Side-chain substitutions in a nanobody against a DUF1850 domain-containing protein

The site on this DUF1850 domain-containing protein from Halobacteriales poses a mixed chemical problem. Its strands present aromatic and aliphatic side chains, while its loops offer backbone groups, hydroxyls and carboxylates among further nonpolar residues. A nanobody must cover the greasy surface without leaving buried polar groups unpaired. All structures and outcomes here are computed: a prediction, not an assay, decides each verdict.

Target sequence: MTHVSPRIGTERADTGERIITQPVENGTAVALEYTHSVEKSRVYDGYTVRGEKLAMTRMEFESYGWGLPADANVTREDGHLVSHPEGSFAELSVSPGEIAGHRLHVGDRTYDLVERSNGTSVRIYVERESPLDSLP

Starting nanobody sequence: QVQLQESGGGLVQPGGSLRLSCAASGSISSNDVLGWYRQAPGKQREPVAISLPQGFIDYAEPVKGRFTISRDNAQNKVYLQMNSLKPEDTAVYYCWLFRAGRAQESWGQGTQVTVSS

A model of the two together, with the target as the first chain:
């Protein structure tokens, strides 16, 4: 096997300091969540780990005042407008905000990006752990 | 951060039409979410129209059938065509962008639309 377990890495964009390292597997859900500045509702931007990329899975917005979508790629679920975009990113770039309250979800774990980044921009990416890195 | 600038607002009579434009300072991706909001005097800012990835578009009920959102990603612009305008459409209209891959929203400064005889 030439592949090792993937992990989500997060680092400060300005210094390269690693602030999160979380082991994952292909198919692990990764999401960015924050508060919409006007609607004050949850915004959810969802991905899944696919190889060394984050493949988009869903975007959720509160459908406050919006009509019901007719498009098969957009639904209304539990009072949210849900879109299923297609595409992938090698990395995500986030500038966490105290009012927006950006949080990172990796599987069942949740990280407060505002606290972790100390107000700086971060890069979020998938990387492979080397077999040498995993030796005791 | 992307800067957004609206234009095309003004005074128009009931039943008239206006086309709002929003210019973005950077590239707009097909995975970005674009929208228009409005704020009438004494009211909270409210959603008007949204353009989601893959061409999905939705509208607030009061404007459905009268307003059309569109985007030109090559020119980094989004538009709102407003037809059959009513006095209750009077508001400051704001362009809004949600940047895919950055979990970041951006707002324009707004453009005034006044519908009055």

Numbering is sequential along each chain and follows no antibody scheme. Each round modifies the current lead, the best design so far.

Round 1. Y59W enlarges a CDR2 tyrosine whose backbone hydrogen-bonds to that of target Gly67. The predicted binding outcome, relative to the starting design, is a gain. Trp59 rests against target Trp66, while the backbone bond and binder Gln54's contact with target Glu86 disappear. Contact between the two indoles probably outweighs these losses, and Y59W is carried forward.

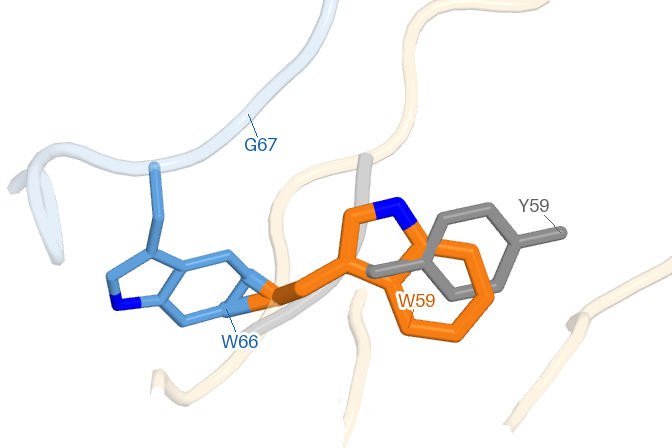
Y59W is shown with target Trp66 and Gly67 (old side chain gray, new side chain orange, target residues blue). In every panel, a dashed line is a polar contact in that particular model; the discussion ignores those that don't recur across predictions.

Round 2. N31L/P53N alters CDR1 Asn31, which touches target Met56 and Pro85 and hydrogen-bonds to the Glu86 backbone, and CDR2 Pro53, which lies against target Met59 and Pro85. The nanobody is now predicted to bind less readily. Leu31 meets target Met56 and Phe89, Asn53 only grazes the surface, and several CDR3 contacts lapse. Lost proline packing may contribute, and the pair is dropped.

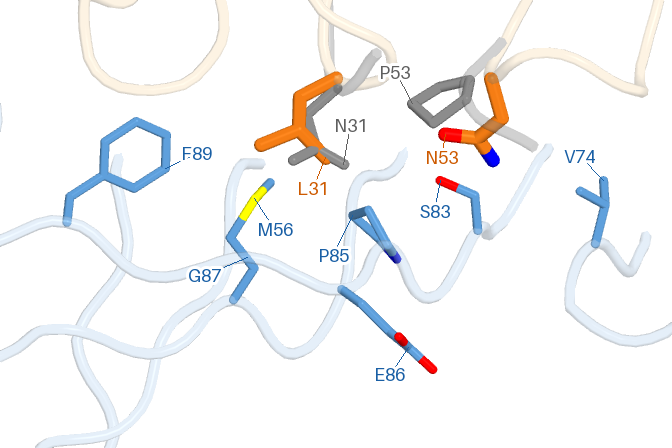
N31L/P53N is shown with target Met56, Ser83, Pro85, Glu86 and Phe89.

Round 3. A single change, N31L, removes the amide that bonds to the target Glu86 backbone. The computed outcome for binding is essentially no change. Leu31 again contacts target Met56 and Phe89, apparently trading a hydrogen bond evenly for nonpolar contact. This implicates P53N in the preceding loss. The current lead stands.

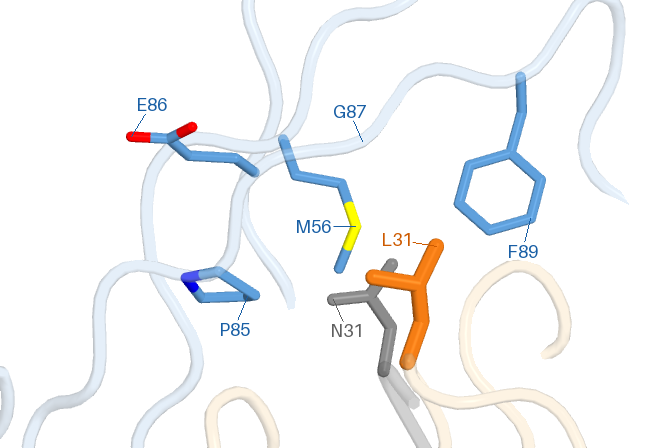
N31L is shown with target Met56, Pro85, Glu86 and Phe89.

Round 4. W59F/W96L/E105M replaces binder Trp59, beside target Trp66, and two CDR3 residues. Trp96 contacts target His36 and Phe61, while Glu105 touches target Tyr34 and His36 and hydrogen-bonds to the Ser37 side chain and backbone. Predicted binding is severely impaired. No reliable bound arrangement emerges, so new contacts cannot be assigned. Reduced aromatic surface and the missing carboxylate are both plausible causes, and nothing is kept.

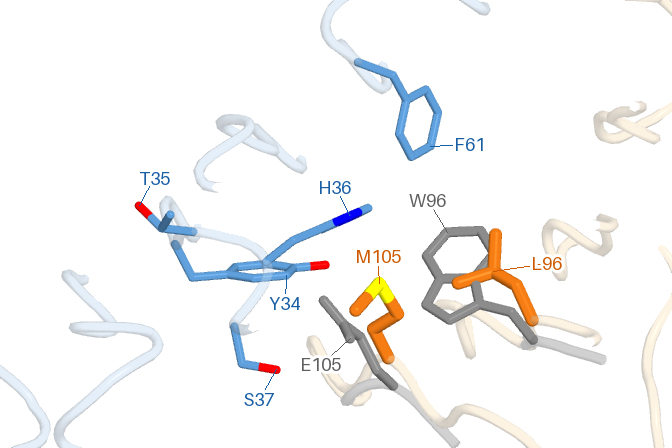
W96L and E105M are shown with target Tyr34, His36, Ser37 and Phe61.

Round 5. N31L/P53N/F98L repeats the round 2 pair near target Pro85 and also shrinks CDR3 Phe98, which touches target Tyr34, Val43, Asp45, Met59 and Phe61. The computed verdict is an improved binder. Leu98 retains only target Tyr34 and Phe61, Asn53 hydrogen-bonds to target Ser83 beside Pro85, and Leu31 covers target Pro85, Gly87 and Phe89. Only F98L separates this variant from round 2, so it makes the difference in this background, perhaps by letting the other loops settle. All three substitutions are carried forward.

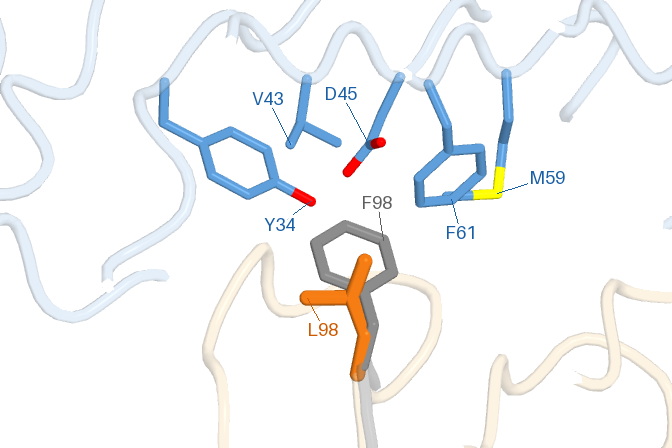
F98L is shown with target Tyr34, Val43, Asp45, Met59 and Phe61.

Round 6. F56N/W96Q/G101V changes CDR2 Phe56, against target Leu68 and Val74; Trp96, against target His36; and CDR3 Gly101, whose backbone pairs with that of target Ser93. Predicted binding drops sharply. Asn56 finds no stable partner, Gln96 hydrogen-bonds to target His36, and Val101 touches target Phe89 and Leu92 but loses the pairing. These contacts probably cannot repay the loss of aromatic packing and a backbone bond. The variant is set aside.

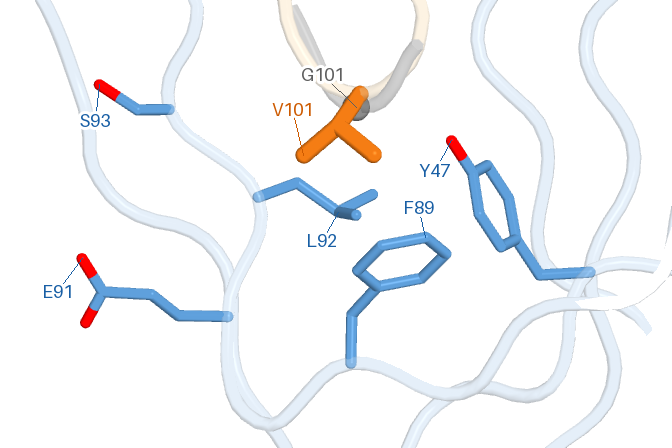
G101V is shown with target Tyr47, Phe89, Leu92 and Ser93.

Round 7. D58A/R102D affects CDR2 Asp58, which hydrogen-bonds to the target backbone at Tyr64 and Gly67 and touches Leu81, and CDR3 Arg102, which skims target Ser93 and Val94. Against the current lead, the predicted outcome is a loss. Ala58 contacts target Trp66, as binder Pro47 and Ile50 now do, and Asp102 remains peripheral. Either the lost aspartate interactions or the charge reversal could be responsible. Neither substitution is retained.

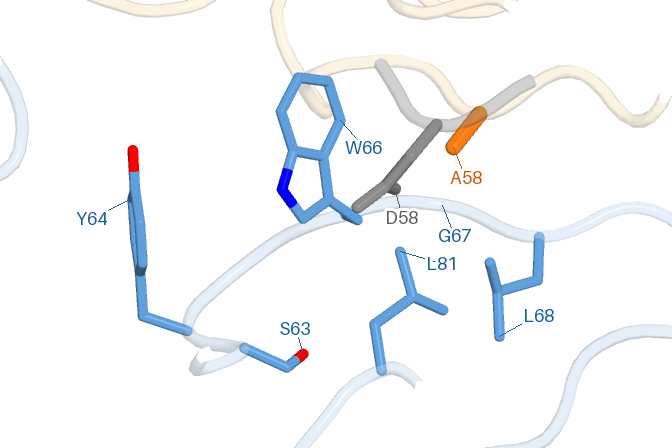
D58A is shown with target Tyr64, Trp66, Gly67 and Leu81.

Round 8. V33H/A103P replaces CDR1 Val33, on target Met59 and Phe61, and CDR3 Ala103, which touches target Leu32 and Tyr34 and bonds through its backbone to His102. The variant is expected to bind far less readily. Both positions keep their partners, and Pro103 adds target Val94. However, binder Leu98 leaves target Phe61, and binder Trp107 loses its hydrogen bond to target Ser37. The added bulk may displace these neighbors, and the current lead is unchanged.

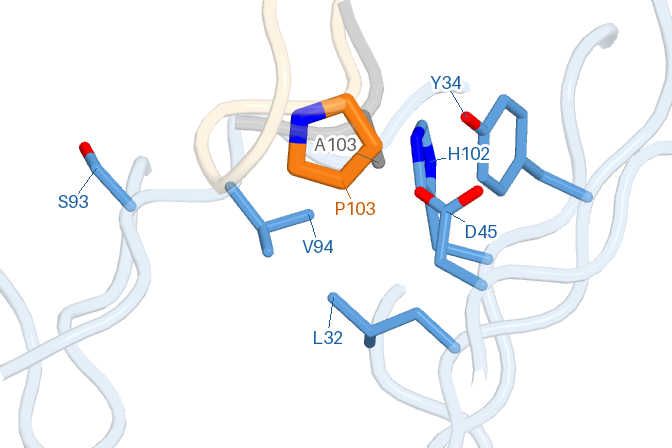
A103P is shown with target Leu32, Tyr34, Val94 and His102.

Round 9. N53W/A103I enlarges binder Asn53, the hydrogen-bond partner of target Ser83, and Ala103, beside target Leu32 and Tyr34. The modelled outcome for binding is a steep decline. Trp53 spreads over target Met59, Glu60 and Phe61 without the Ser83 bond, while Ile103 gains packing and backbone bonds to target Ser93 and Ser95. Binder Leu31 loses target Gly87 and Phe89, and binder Val33 loses target Phe61, suggesting that local gains disturb CDR1. Both substitutions are discarded.

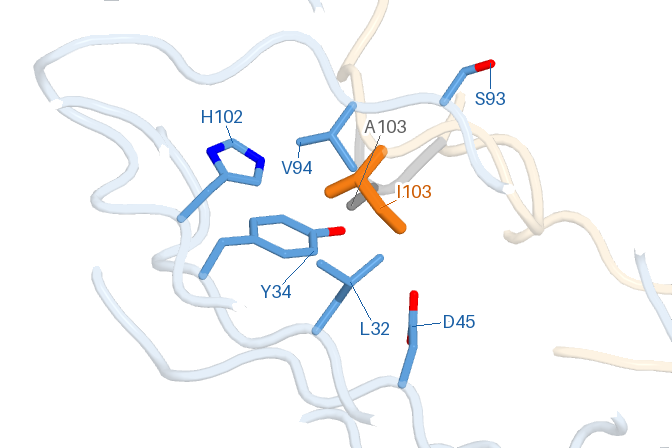
A103I is shown with target Leu32, Tyr34, Ser93, Val94 and His102.

Round 10. D58F puts a ring in place of the carboxylate that bonds to the target backbone at Tyr64 and Gly67. Predicted binding is preserved. Phe58 lies against target Trp66 and Leu68, and binder Gln54 gains a bond to the target Glu86 backbone. New packing may offset the lost bonds, so aspartate appears dispensable here. The current lead keeps Asp58.

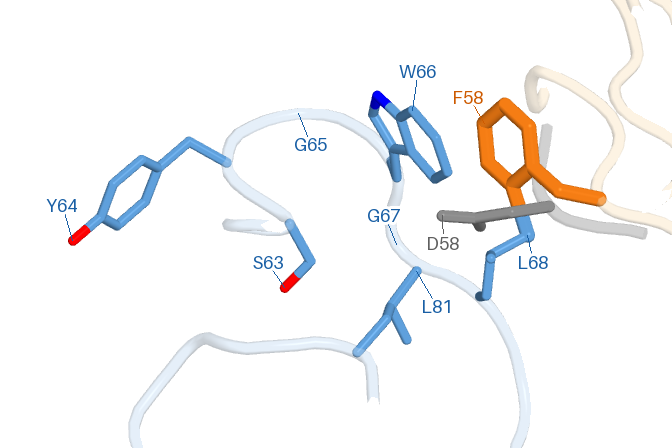
D58F is shown with target Tyr64, Trp66, Gly67 and Leu68.

Round 11. W59Y/W96D removes two binder tryptophans, Trp59 now touching target Leu68 and Trp96 touching target His36. The computed verdict is an impaired binder. Tyr59 merely brushes target Trp66, Asp96 hydrogen-bonds to target His36, and binder Trp107 loses its bond to target Ser37. Reversing the round 1 substitution probably costs something, as may placing a charge among aromatic residues. Both tryptophans stay.

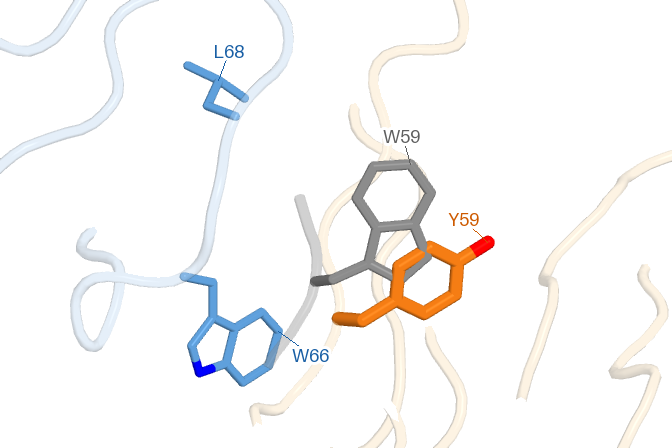
W59Y is shown with target Trp66 and Leu68.

Round 12. V33S/I57V trims binder Val33, on target Met59 and Phe61, and CDR2 Ile57, which scarcely reaches target Leu68. Predicted binding rises. Ser33 makes little contact, but Val57 nestles among target Gly67, Leu68, Val74 and Leu81. Binder Ile50 gains target Phe61, and binder Leu52 gains target Met59 and Leu81. Less bulk seems to let CDR2 seat more closely, although neither substitution is tested alone. Both are carried forward.

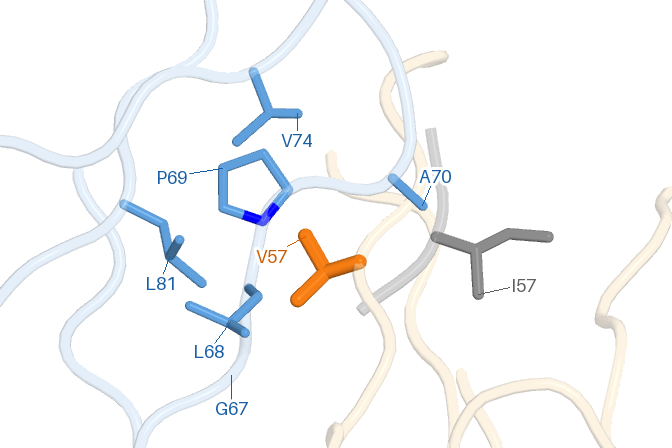
I57V is shown with target Gly67, Leu68, Val74 and Leu81.

Round 13. N53T/L98I introduces beta branching at binder Asn53, which touches target Met59 and Pro85 and bonds to Ser83, and at Leu98, on target Tyr34 and Met59. The predicted outcome relative to the current lead is a large loss. Thr53 keeps the hydrogen bond and Ile98 reaches target Phe61, but both lose target Met59, as does binder Leu52. Branching near the backbone may spoil the fit around this methionine. The pair is dropped.

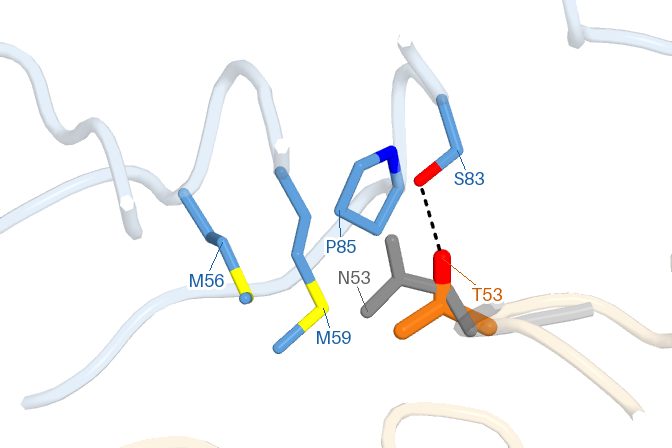
N53T is shown with target Met56, Met59, Ser83 and Pro85.

Round 14. S33D/F56H changes binder Ser33, in marginal contact with target Met59, and Phe56, which rests on target Asp71 and bonds through its backbone to Ala70 and Asp71. The nanobody is now predicted to bind much less readily. Asp33 hardly contacts target Met59 and Phe61, and His56 touches target Pro69, Asp71 and Val74 without the backbone bonds. Their loss, or a carboxylate beside nonpolar residues, could explain the result. The current lead remains.

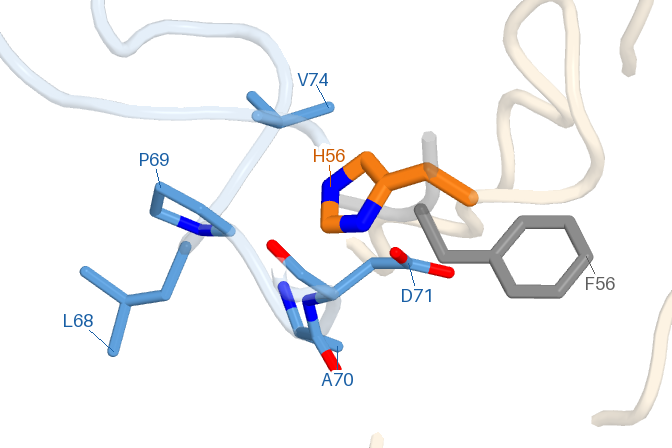
F56H is shown with target Pro69, Ala70, Asp71 and Val74.

Round 15. I50Y/A103W/E105K enlarges CDR2 Ile50, on target Phe61, and Ala103, on target Leu32 and Tyr34, and reverses the charge of Glu105, partner to target Ser37. The computed outcome for binding is a severe decline. The nanobody cannot be placed on the target with confidence. Crowding and lysine's inability to accept hydrogen bonds are possible causes, and none of the substitutions is kept.

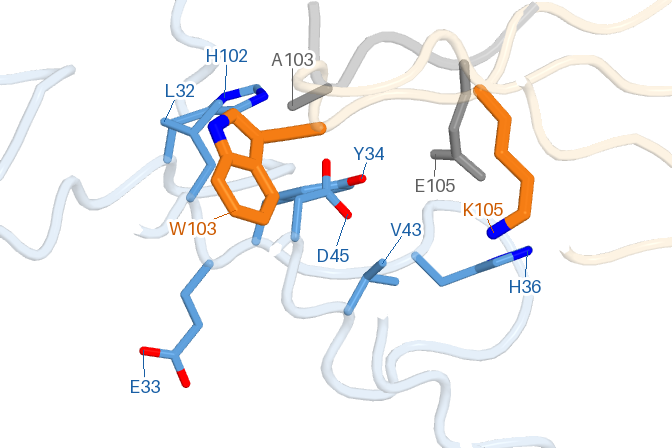
A103W and E105K are laid onto the earlier design's pose, with target Leu32, Tyr34, His36 and His102.

The best design overall is the round 12 variant, which carries N31L/V33S/P53N/I57V/Y59W/F98L. Its predicted binding is far better than that of the start, and its interface is modelled with confidence.

Final sequence: QVQLQESGGGLVQPGGSLRLSCAASGSISSLDSLGWYRQAPGKQREPVAISLNQGFVDWAEPVKGRFTISRDNAQNKVYLQMNSLKPEDTAVYYCWLLRAGRAQESWGQGTQVTVSS

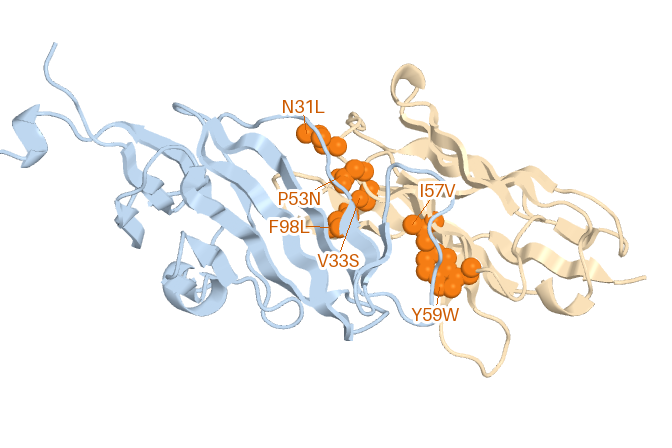
The final complex is shown with the target pale blue, the binder pale orange and side chains that differ from the start as orange spheres.

Against this target, the predictions favor moderately sized nonpolar side chains over the strand residues Tyr34, Met59 and Phe61, supplied by binder Ile50, Leu52, Leu98 and Ala103. They favor tryptophan at binder position 59, by target Trp66, and apparently at 96, by target His36. Binder Val57 fits beside target Leu68, Leu31 covers target Phe89, and position 33 suits a small, neutral residue.

The favored polar contacts join binder Glu105 and Trp107 to target Ser37, binder Tyr37 to target His36 and Glu39, and binder Asn53 to target Ser83. The backbones of binder Phe56, Asp58 and Gly101 pair with target Ala70, Leu68 and Ser93, respectively.

The predictions disfavor replacing binder Phe56, Trp96 or Glu105, enlarging Ala103, placing histidine or aspartate at position 33, and beta branching at 53 and 98 together. These cautions all come from combined substitutions, so the cost of each alone is uncertain. Overall, the favored side chains are those that fit while leaving their neighbors' contacts in place, which is not assured by extra local contact.